Side-chain swaps in an antibody against a PadR family regulator

The target is a PadR family transcriptional regulator from Actinomycetota, or possibly one domain of it. The site spans a helical face, its adjoining loops, and strands joined by a glycine-rich loop.

Target sequence: MGDGQVWPVEWVRAVLPLAVLRAIETGATYGYAIAARLEQSGLGTVKGGTLYPLLGRLQDAELLEAEWRAGEGGPGRKHYELTAAGRRMLRDHSERWERFTSLMQSHLLNTTKERDD

Starting antibody Fv: VH: EVQLQESGPSLVKPSQTLSLTCSVTGDSITSNFWSWIRKFPGNKLEYMGYIDSEEFTYYHPSLKSRISITRDTSKNQYYLQLNSVTTEDTATYYCASTFSSVWGAGTTVTVSS VL: DIVLTQSPATLSVTPGDSVSLSCRASQSVGSYLHWYQQKSHESPRLLIKYVSQSISGIPSRFSGSGSGTDFTLSINSVETEDFGMYFCQQLQQMPLTFGGGTKLEIK

The two are predicted to dock like this:
């Protein structure tokens, strides 16, 4: 609830690519907005020194596109959008993440009670 | 622990350029978004702009013809320059970290003829 | 620009009272709203981020709620060190804007 949660770095690092894709899909199209969306979601502070290299890698993998836009109320900045491949990966890997975490909850917390039948 | 400290003149004449420095300790200037915020007499706060880890800047539209935010990584500092000041620029100026979670002590600047 | 309207402008209370401070946005800011406290001669201090998320080192008597356009900062059992100014800030869109503040003062 209000525990000010700090997650292990390895956990955040593993989910961060998907979390970034989701942030962009929901409308956070530039670095500052993406970082705010990630912090709001509970991942903690994601610094620009981590975020921008990741955005570059996602763009190189053709999961994102970027374009320079003139800001209506401010200076221009690089804006990101998901590609069709990015949207597919986000959907597919989010569903797999759900299954993965369900299995791990069963294994880590109570292996005799998690039944699907 | 991140700490920020403003420095610069307390008095500037109209039409001159206001220049302030923010010194950052406890974090690298290249790893964060770094902001300038000012508080006018009467408790009105204005978000002036930021510089990010790639040196992209954002400026408040009312200021963008007069404002510049830059940084110096070797000194771990970032700077505010506000050109052509008037008495309406009299305020307390703060530097602040990402999402305004850590603020400097503030420096009061009076613009007076 | 998104205008944030805080009410009341001044709230006079006795230590021990519980109070609510209002922040209303001119358009939806989703959950992108922070609360700050500023005591006399001090810098603003972040109290609550993203409407209701706690900050380490901030007393649990501070809590936030709301969504969209209507937001509340609650202080359960005001203490003497709580008197000062309170500001909301929206982070939904540029330019980032602050409310005009609520002054919490001793009755």
């Amino acid at each position: 609830m209000g525990d000010g949660q700090v997650w292990p770095v390895e956990w955040v690092r593993a989910v961060l690519p998907l979390a970034v894709l989701r942030a962009i899909e929901t409308g956070a199209t530039y670095g500052y907005a993406i970082a705010a969306r990630l912090e709001q979601s509970g991942l903690g502070t994601v610094k620009g020194g981590t975020l921008y290299p990741l955005l570059g890698r996602l763009q190189d993998a053709e999961l994102l596109e970027a374009e320079w836009r003139a800001g209506e109320g401010g200076p221009g900045r690089k804006h990101y959008e998901l590609t069709a491949a990015g949207r597919r990966m986000l959907r597919d890997h989010s569903e797999r993440w759900e299954r993965f975490t369900s299995l791990m909850q069963s294994h880590l917390l109570n292996t005799t009670k998690e039944r699907d039948d | 622990e991140v700490q920020l400290q403003e420095s610069g003149p307390s008095l500037v004449k109209p039409s001159q350029t206001l220049s302030l420095t923010c010194s950052v300790t406890g974090d690298s200037i290249t790893s964060n978004f770094w902001s300038w915020i000012r508080k006018f007499p009467g408790n009105k706060l204005e978000y002036m702009g930021y510089i990010d880890s790639e040196e992209f800047t954002y400026y408040h539209p009312s200021l963008k013809s007069r404002i510049s935010i830059t940084r110096d990584t070797s000194k771990n500092q970032y700077y505010l320059q506000l050109n052509s000041v008037t008495t309406e620029d009299t305020a307390t100026y703060y530097c602040a970290s990402t999402f305004s979670s850590v603020w400097g002590a503030g420096t009061t600047v009076t613009v007076s003829s | 620009d998104i205008v944030l309207t805080q009410s009341p402008a001044t709230l006079s209370v006795t230590p021990g009272d519980s109070v609510s401070l209002s922040c209303r946005a001119s358009q939806s800011v989703g959950s992108y709203l922070h609360w700050y406290q500023q005591k006399s001669h001090e810098s603003p201090r972040l109290l609550i981020k993203y409407v209701s998320q706690s900050i380490s080192g901030i007393p649990s008597r501070f809590s936030g709620s709301g969504s969209g356009t209507d937001f509340t900062l609650s202080i359960n059992s005001v203490e003497t060190e709580d008197f000062g100014m309170y500001f909301c800030q929206q982070l939904q869109q540029m330019p980032l804007t602050f409310g005009g503040g609520t002054k919490l003062e001793i009755k």

All structures and effects on binding here come from a computer model, and none has been measured. H: and L: mark the antibody's heavy and light chains, and unprefixed residues belong to the target. Numbering runs sequentially along each chain rather than following an antibody scheme.

At the start, the heavy chain lies over target Y32, G48 and Y52 and reaches W68 and R77 on the strands. The light chain mainly meets the helix from A36 to Q40. Each mutant is compared with the reference, the best design so far, which is initially the starting antibody.

The first mutant, H:E54Q with L:Y50L, is expected to hurt badly. H:E54 rests against target Y52, while L:Y50 in CDR-L2 lies along E39 and Q40 and hydrogen-bonds to E39 and the A36 backbone. Leucine cannot make those bonds, which may be why no reliable complex emerges.

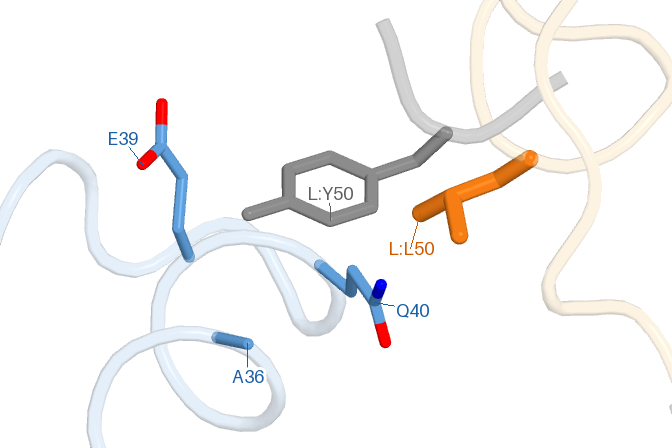
L:Y50L beside target A36, E39 and Q40, with the old side chain gray, the new one orange and target residues blue. In every panel, a dashed line is a polar contact in that particular model; the text counts only contacts that most of the models share.

H:N32D with H:F33W, both in CDR-H1, is expected to help. The phenylalanine touches target G31 and Y32; tryptophan keeps these and extends to A35, G48 and Y52. H:T98 also gains contact with Y32. H:N32 only grazes K47 and the aspartate has no stable partner, so the broader ring is the likelier contributor, though the swaps are not separated. This mutant becomes the reference.

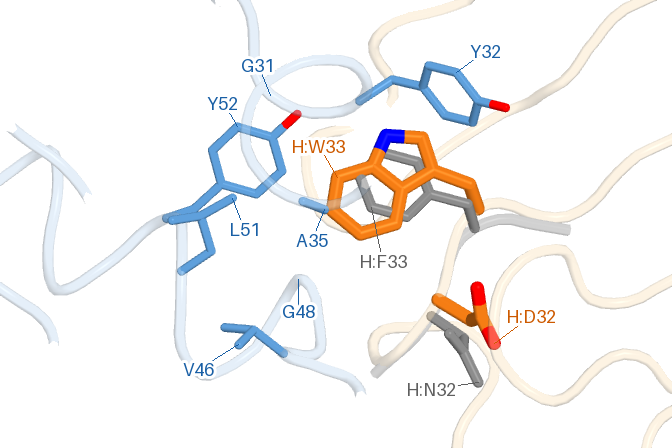
H:F33W and H:N32D with target G31, Y32, A35, G48 and Y52.

In CDR-H2, H:S53K with H:E54D is expected to hurt severely. The serine sits against target G48 and the glutamate against Y52. Glycine allows a close approach that may leave little room for lysine, and aspartate shortens the reach toward Y52. The mutant cannot be placed with confidence, so both explanations are tentative.

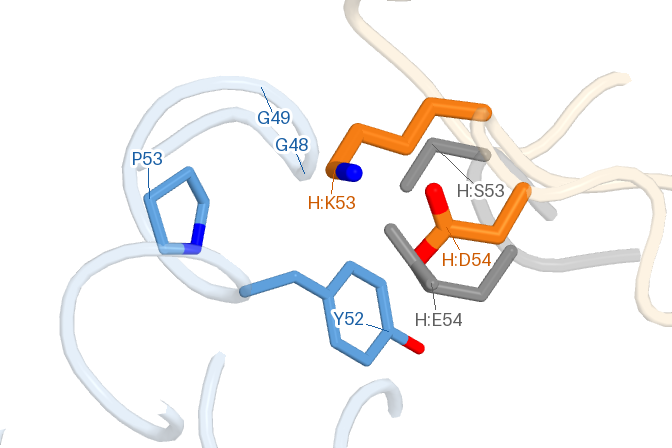
H:S53K and H:E54D near target G48, G49, Y52 and P53.

Pairing L:K49Y with L:L96I is expected to hurt greatly, and the binding mode becomes uncertain. Framework residue L:K49 forms a salt bridge with target E39, which neutral tyrosine cannot preserve. L:L96 in CDR-L3 only brushes Y32 in the reference, making the lost charge the more plausible cause.

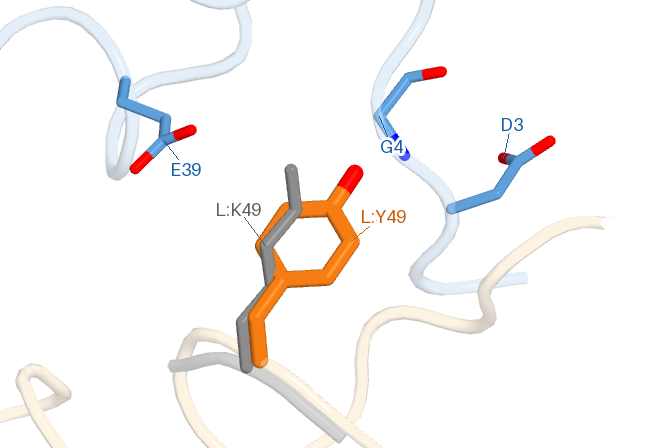
L:K49Y, laid onto the earlier pose, near target D3, G4 and E39.

H:D27I with H:Y59N is expected to hurt sharply. Isoleucine removes the CDR-H1 charge that pairs with target K47, and asparagine removes the CDR-H2 ring that lies against P75. Aromatic rings often pack well on proline, so either loss could account for the lack of a convincing complex.

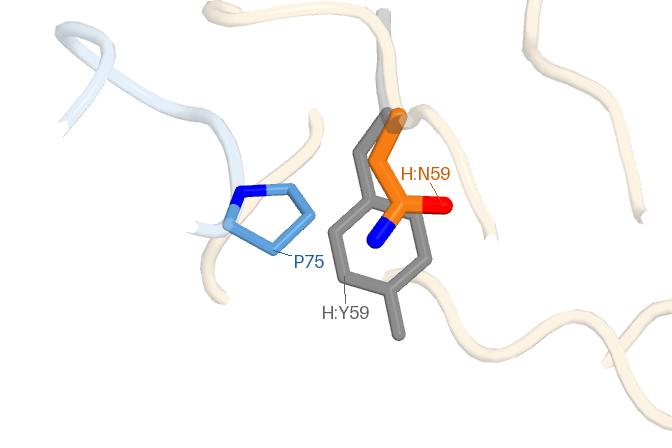
H:Y59N beside target P75.

The mutant carrying H:W33M and H:S53N is expected to hurt binding badly. No dependable pose shows its contacts, but flexible methionine probably cannot reproduce the flat surface that tryptophan spreads between target Y32 and Y52. Asparagine, like lysine earlier, also adds bulk where serine approaches G48.

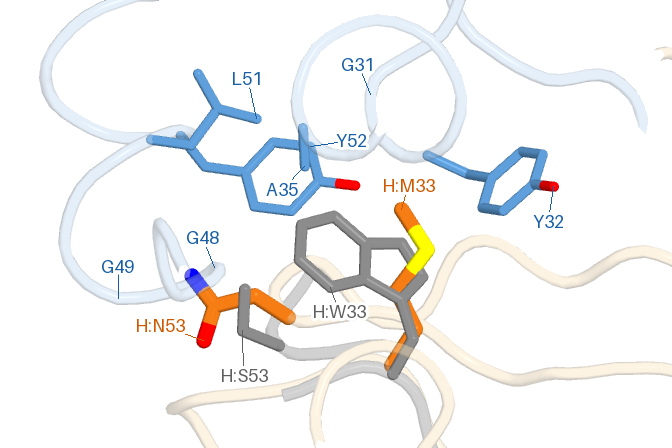
H:W33M and H:S53N with target G31, Y32, A35, G48 and Y52.

Together, L:Y50R and L:L96P are expected to hurt severely. Arginine might seem a good partner for target E39, but it gives up tyrosine's fit along the helix and puts another positive charge beside L:K49. Proline may also distort CDR-L3 near Y32. The model finds no trustworthy arrangement in which to check either idea.

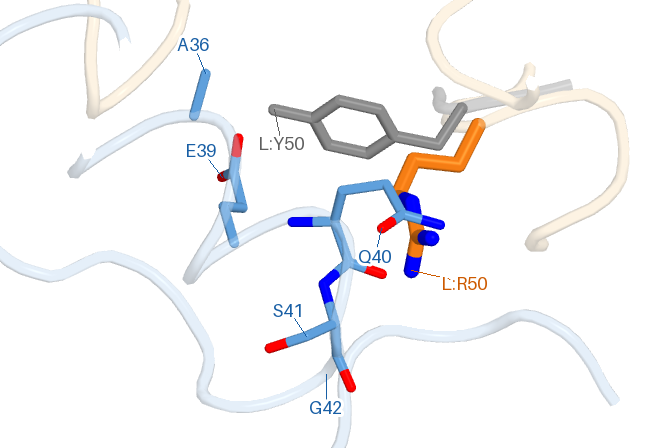
L:Y50R, laid onto the earlier pose, beside target A36, E39 and Q40.

In CDR-L1, L:G30E with L:Y32F is expected to help. The glycine has no lasting contact, whereas glutamate forms a salt bridge with target R37. Phenylalanine gives up the tyrosine's hydrogen bond to R37 but packs against A36 and R37 as well as Q40. The pair seems to divide the work, with one residue meeting the charge and the other covering the helix. H:Y59 also picks up G74, and both swaps enter the reference.

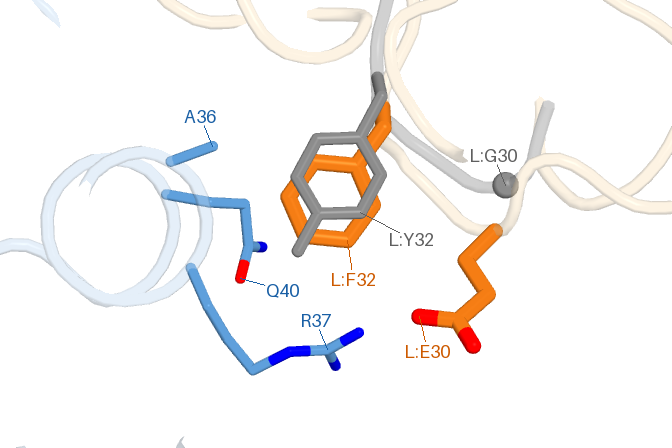
L:Y32F and L:G30E with target A36, R37 and Q40.

H:T98M with L:Y50A is expected to hurt greatly, leaving no credible complex. Methionine may be too long for the place where H:T98, in CDR-H3, meets target Y32. Alanine removes both the ring and the hydroxyl with which L:Y50 engages A36, E39 and Q40.

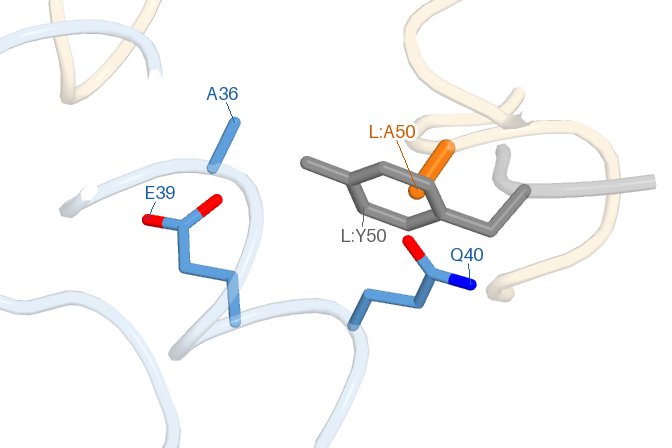
L:Y50A beside target A36, E39 and Q40.

Combining H:F99W and L:Y50N is expected to hurt badly. H:F99 in CDR-H3 nestles among target Y32, A35, A36, E39 and T45, where tryptophan may not fit. Asparagine can form hydrogen bonds but lacks tyrosine's reach and packing surface. The mutant's placement is unresolved, and either swap could be responsible.

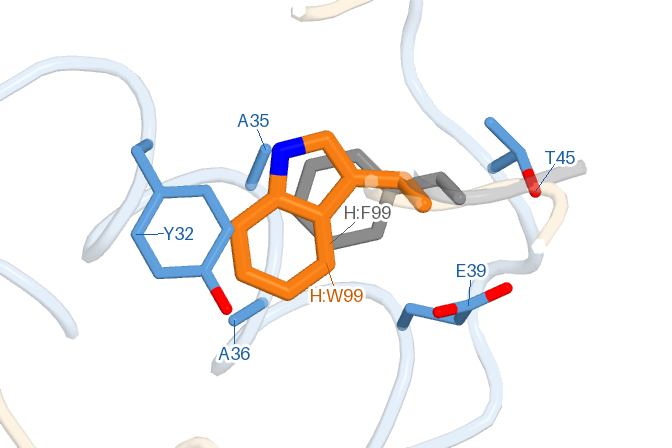
H:F99W, laid onto the earlier pose, among target Y32, A35, A36, E39 and T45.

H:E54V with L:L91I is expected to make little difference. Valine leans on target Y52 as glutamate does, and in CDR-L3 isoleucine skims Y32 and A36 as leucine does. This suggests that H:E54 supplies packing and that its charge is dispensable. The reference stays as it is.

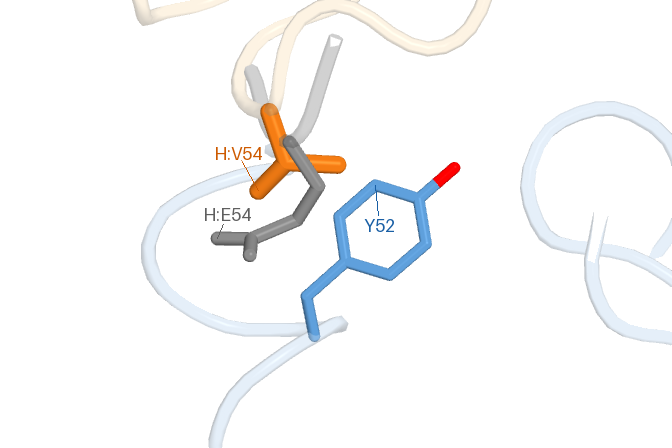
H:E54V beside target Y52.

With H:F99Y and L:S54Y, the mutant is expected to hurt binding. H:Y99 keeps target T45 and reaches K47 but leaves Y32, A35, A36 and E39, perhaps because its hydroxyl is poorly accommodated there. In CDR-L2, L:Y54 trades a hydrogen bond to the G2 backbone for packing on G2 and a backbone bond with D3. H:F56 also loses Y52, and L:S31 loses its bond to Q40.

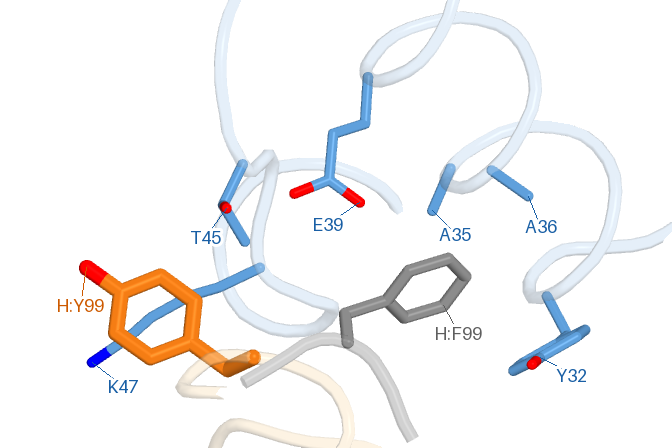
H:F99Y with target Y32, A35, A36, E39, T45 and K47.

L:I55V with L:L91I is expected to help. In CDR-L2, valine drops a faint contact with target G2, while L:I91 remains at the fringe of Y32 and A36, and H:Y59 loses G74. These contacts do not explain the gain. Both swaps are carried into the reference.

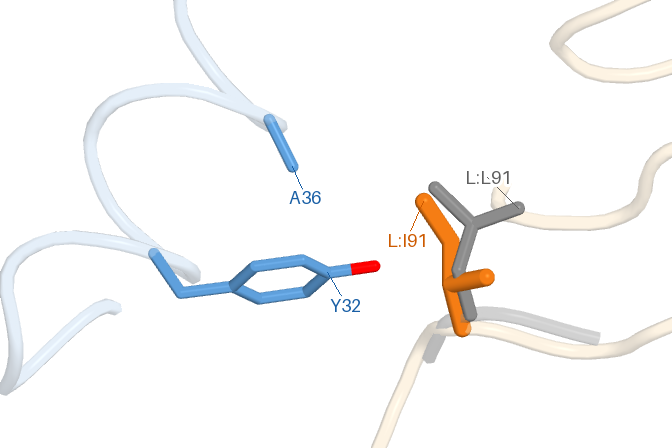
L:L91I near target Y32 and A36.

H:F56I alongside L:Y50V is expected to hurt severely. H:F56 in CDR-H2 lies among target Y52, W68, R77 and K78, surroundings well suited to an aromatic ring. Both swaps replace rings with smaller branched side chains, and valine also forfeits the bonds to A36 and E39. Those losses may explain why no clear pose is found.

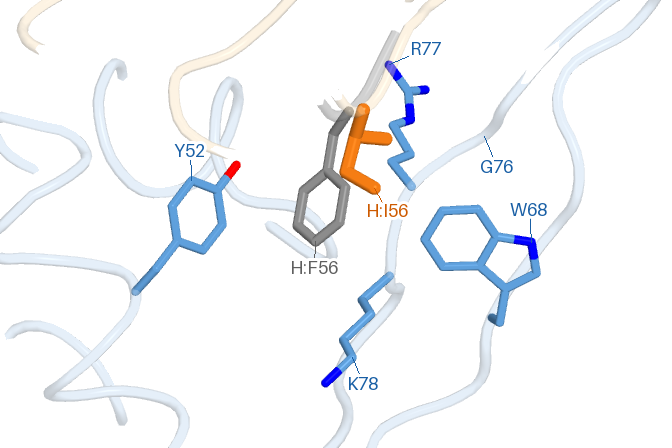
H:F56I, laid onto the earlier pose, among target Y52, W68, R77 and K78.

The pair H:W33F and H:T57Y is expected to hurt. Phenylalanine retreats to target G31 and Y32, giving up A35, G48 and Y52, which supports the case for tryptophan. In CDR-H2, H:Y57 rests on P75 but loses the backbone hydrogen bond with G76, so it may share the blame.

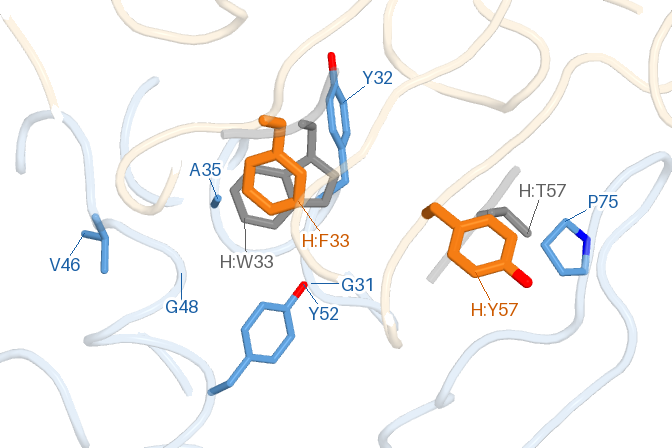
H:W33F and H:T57Y with target G31, Y32, A35, G48, Y52 and P75.

H:Y50T with L:I91L is expected to hurt. This CDR-H2 tyrosine presses on target Y32 and hydrogen-bonds to R77, and threonine appears too short for either. L:L91 gains a backbone hydrogen bond to Y32, and H:Y58 and L:M94 make new contacts with Y30. However, H:W33 loses G31, H:F56 loses K78, and the salt bridge from L:K49 to E39 breaks.

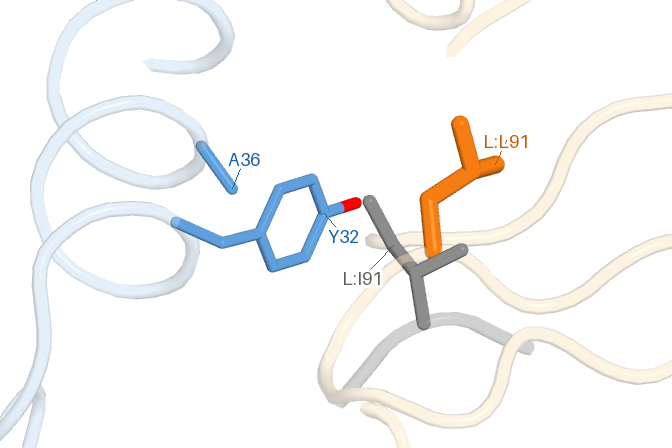
L:I91L near target Y32 and A36.

Little change is expected from H:Y58F with L:S31Q. Either ring in CDR-H2 lies against target R77, suggesting that the hydroxyl adds little. In CDR-L1, glutamine replaces serine's hydrogen bond to Q40 with packing, and elsewhere H:Y59 regains G74. Neither swap is kept.

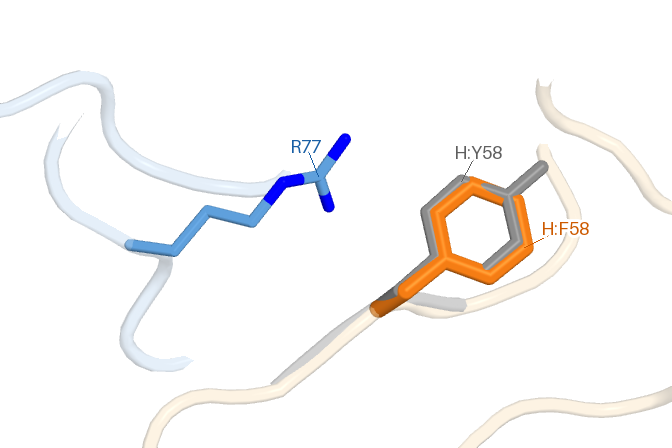
H:Y58F beside target R77.

H:S31D with H:D52T is expected to hurt greatly. H:D31 turns packing against target K47 into a salt bridge, while H:T52 abandons aspartate's hydrogen bond and packing with Y52 for similar contacts with G48. The antibody shifts, gaining contacts at V46, A36 and Y30, but H:S53, H:E54 and H:F56 come away from G48, Y52 and W68, respectively. The new bonds apparently cannot make up for unseating CDR-H2.

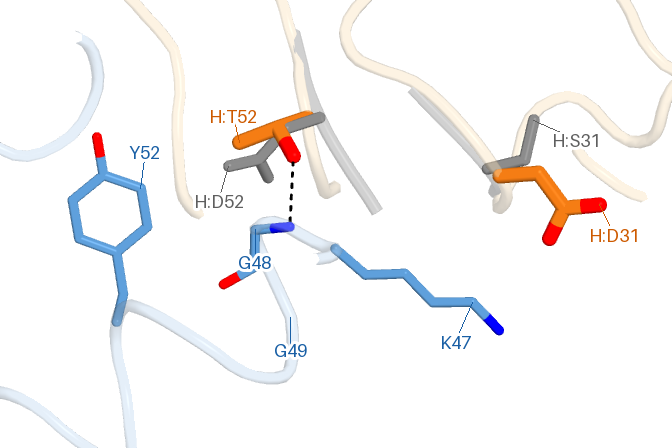
H:D52T and H:S31D, with the old binder laid onto the new pose, near target K47, G48, G49 and Y52.

The best design overall carries H:N32D, H:F33W, L:G30E, L:Y32F, L:I55V and L:L91I. Together they are expected to help greatly relative to the start, although confidence in the predicted interface is only moderate.

Final antibody Fv: VH: EVQLQESGPSLVKPSQTLSLTCSVTGDSITSDWWSWIRKFPGNKLEYMGYIDSEEFTYYHPSLKSRISITRDTSKNQYYLQLNSVTTEDTATYYCASTFSSVWGAGTTVTVSS VL: DIVLTQSPATLSVTPGDSVSLSCRASQSVESFLHWYQQKSHESPRLLIKYVSQSVSGIPSRFSGSGSGTDFTLSINSVETEDFGMYFCQQIQQMPLTFGGGTKLEIK

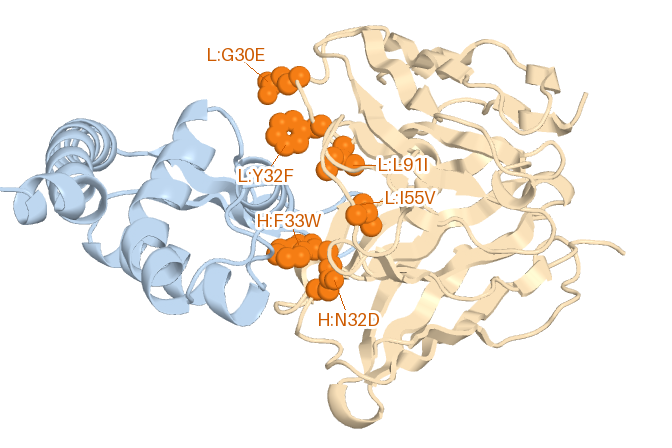
The whole final complex, with the target pale blue, the binder pale orange and side chains that differ from the start as orange spheres.

Against this target, the predictions favor closely fitted aromatic rings bordered by complementary charges, though paired swaps make each residue's role an inference. The heavy chain does best with broad H:W33 between target Y32 and Y52, nonpolar H:F99 against the helix, H:Y50 linking Y32 and R77, and H:F56 against the strands. Small H:S53 suits G48, and H:D52 supplies a hydrogen bond to Y52. On the light chain, the favored arrangement places acidic L:E30 and aromatic L:F32 at R37, with basic L:K49 and the ring and hydroxyl of L:Y50 at E39.

The predictions leave some freedom at H:Y58 and L:S31, and tolerate valine at H:E54. They argue against shrinking the central rings, enlarging H:F99 or H:S53, removing charges that pair with the target, or adding a salt bridge at the cost of CDR-H2 packing. Most consistently, they favor keeping L:Y50, since every mutant that replaces it is expected to bind far worse.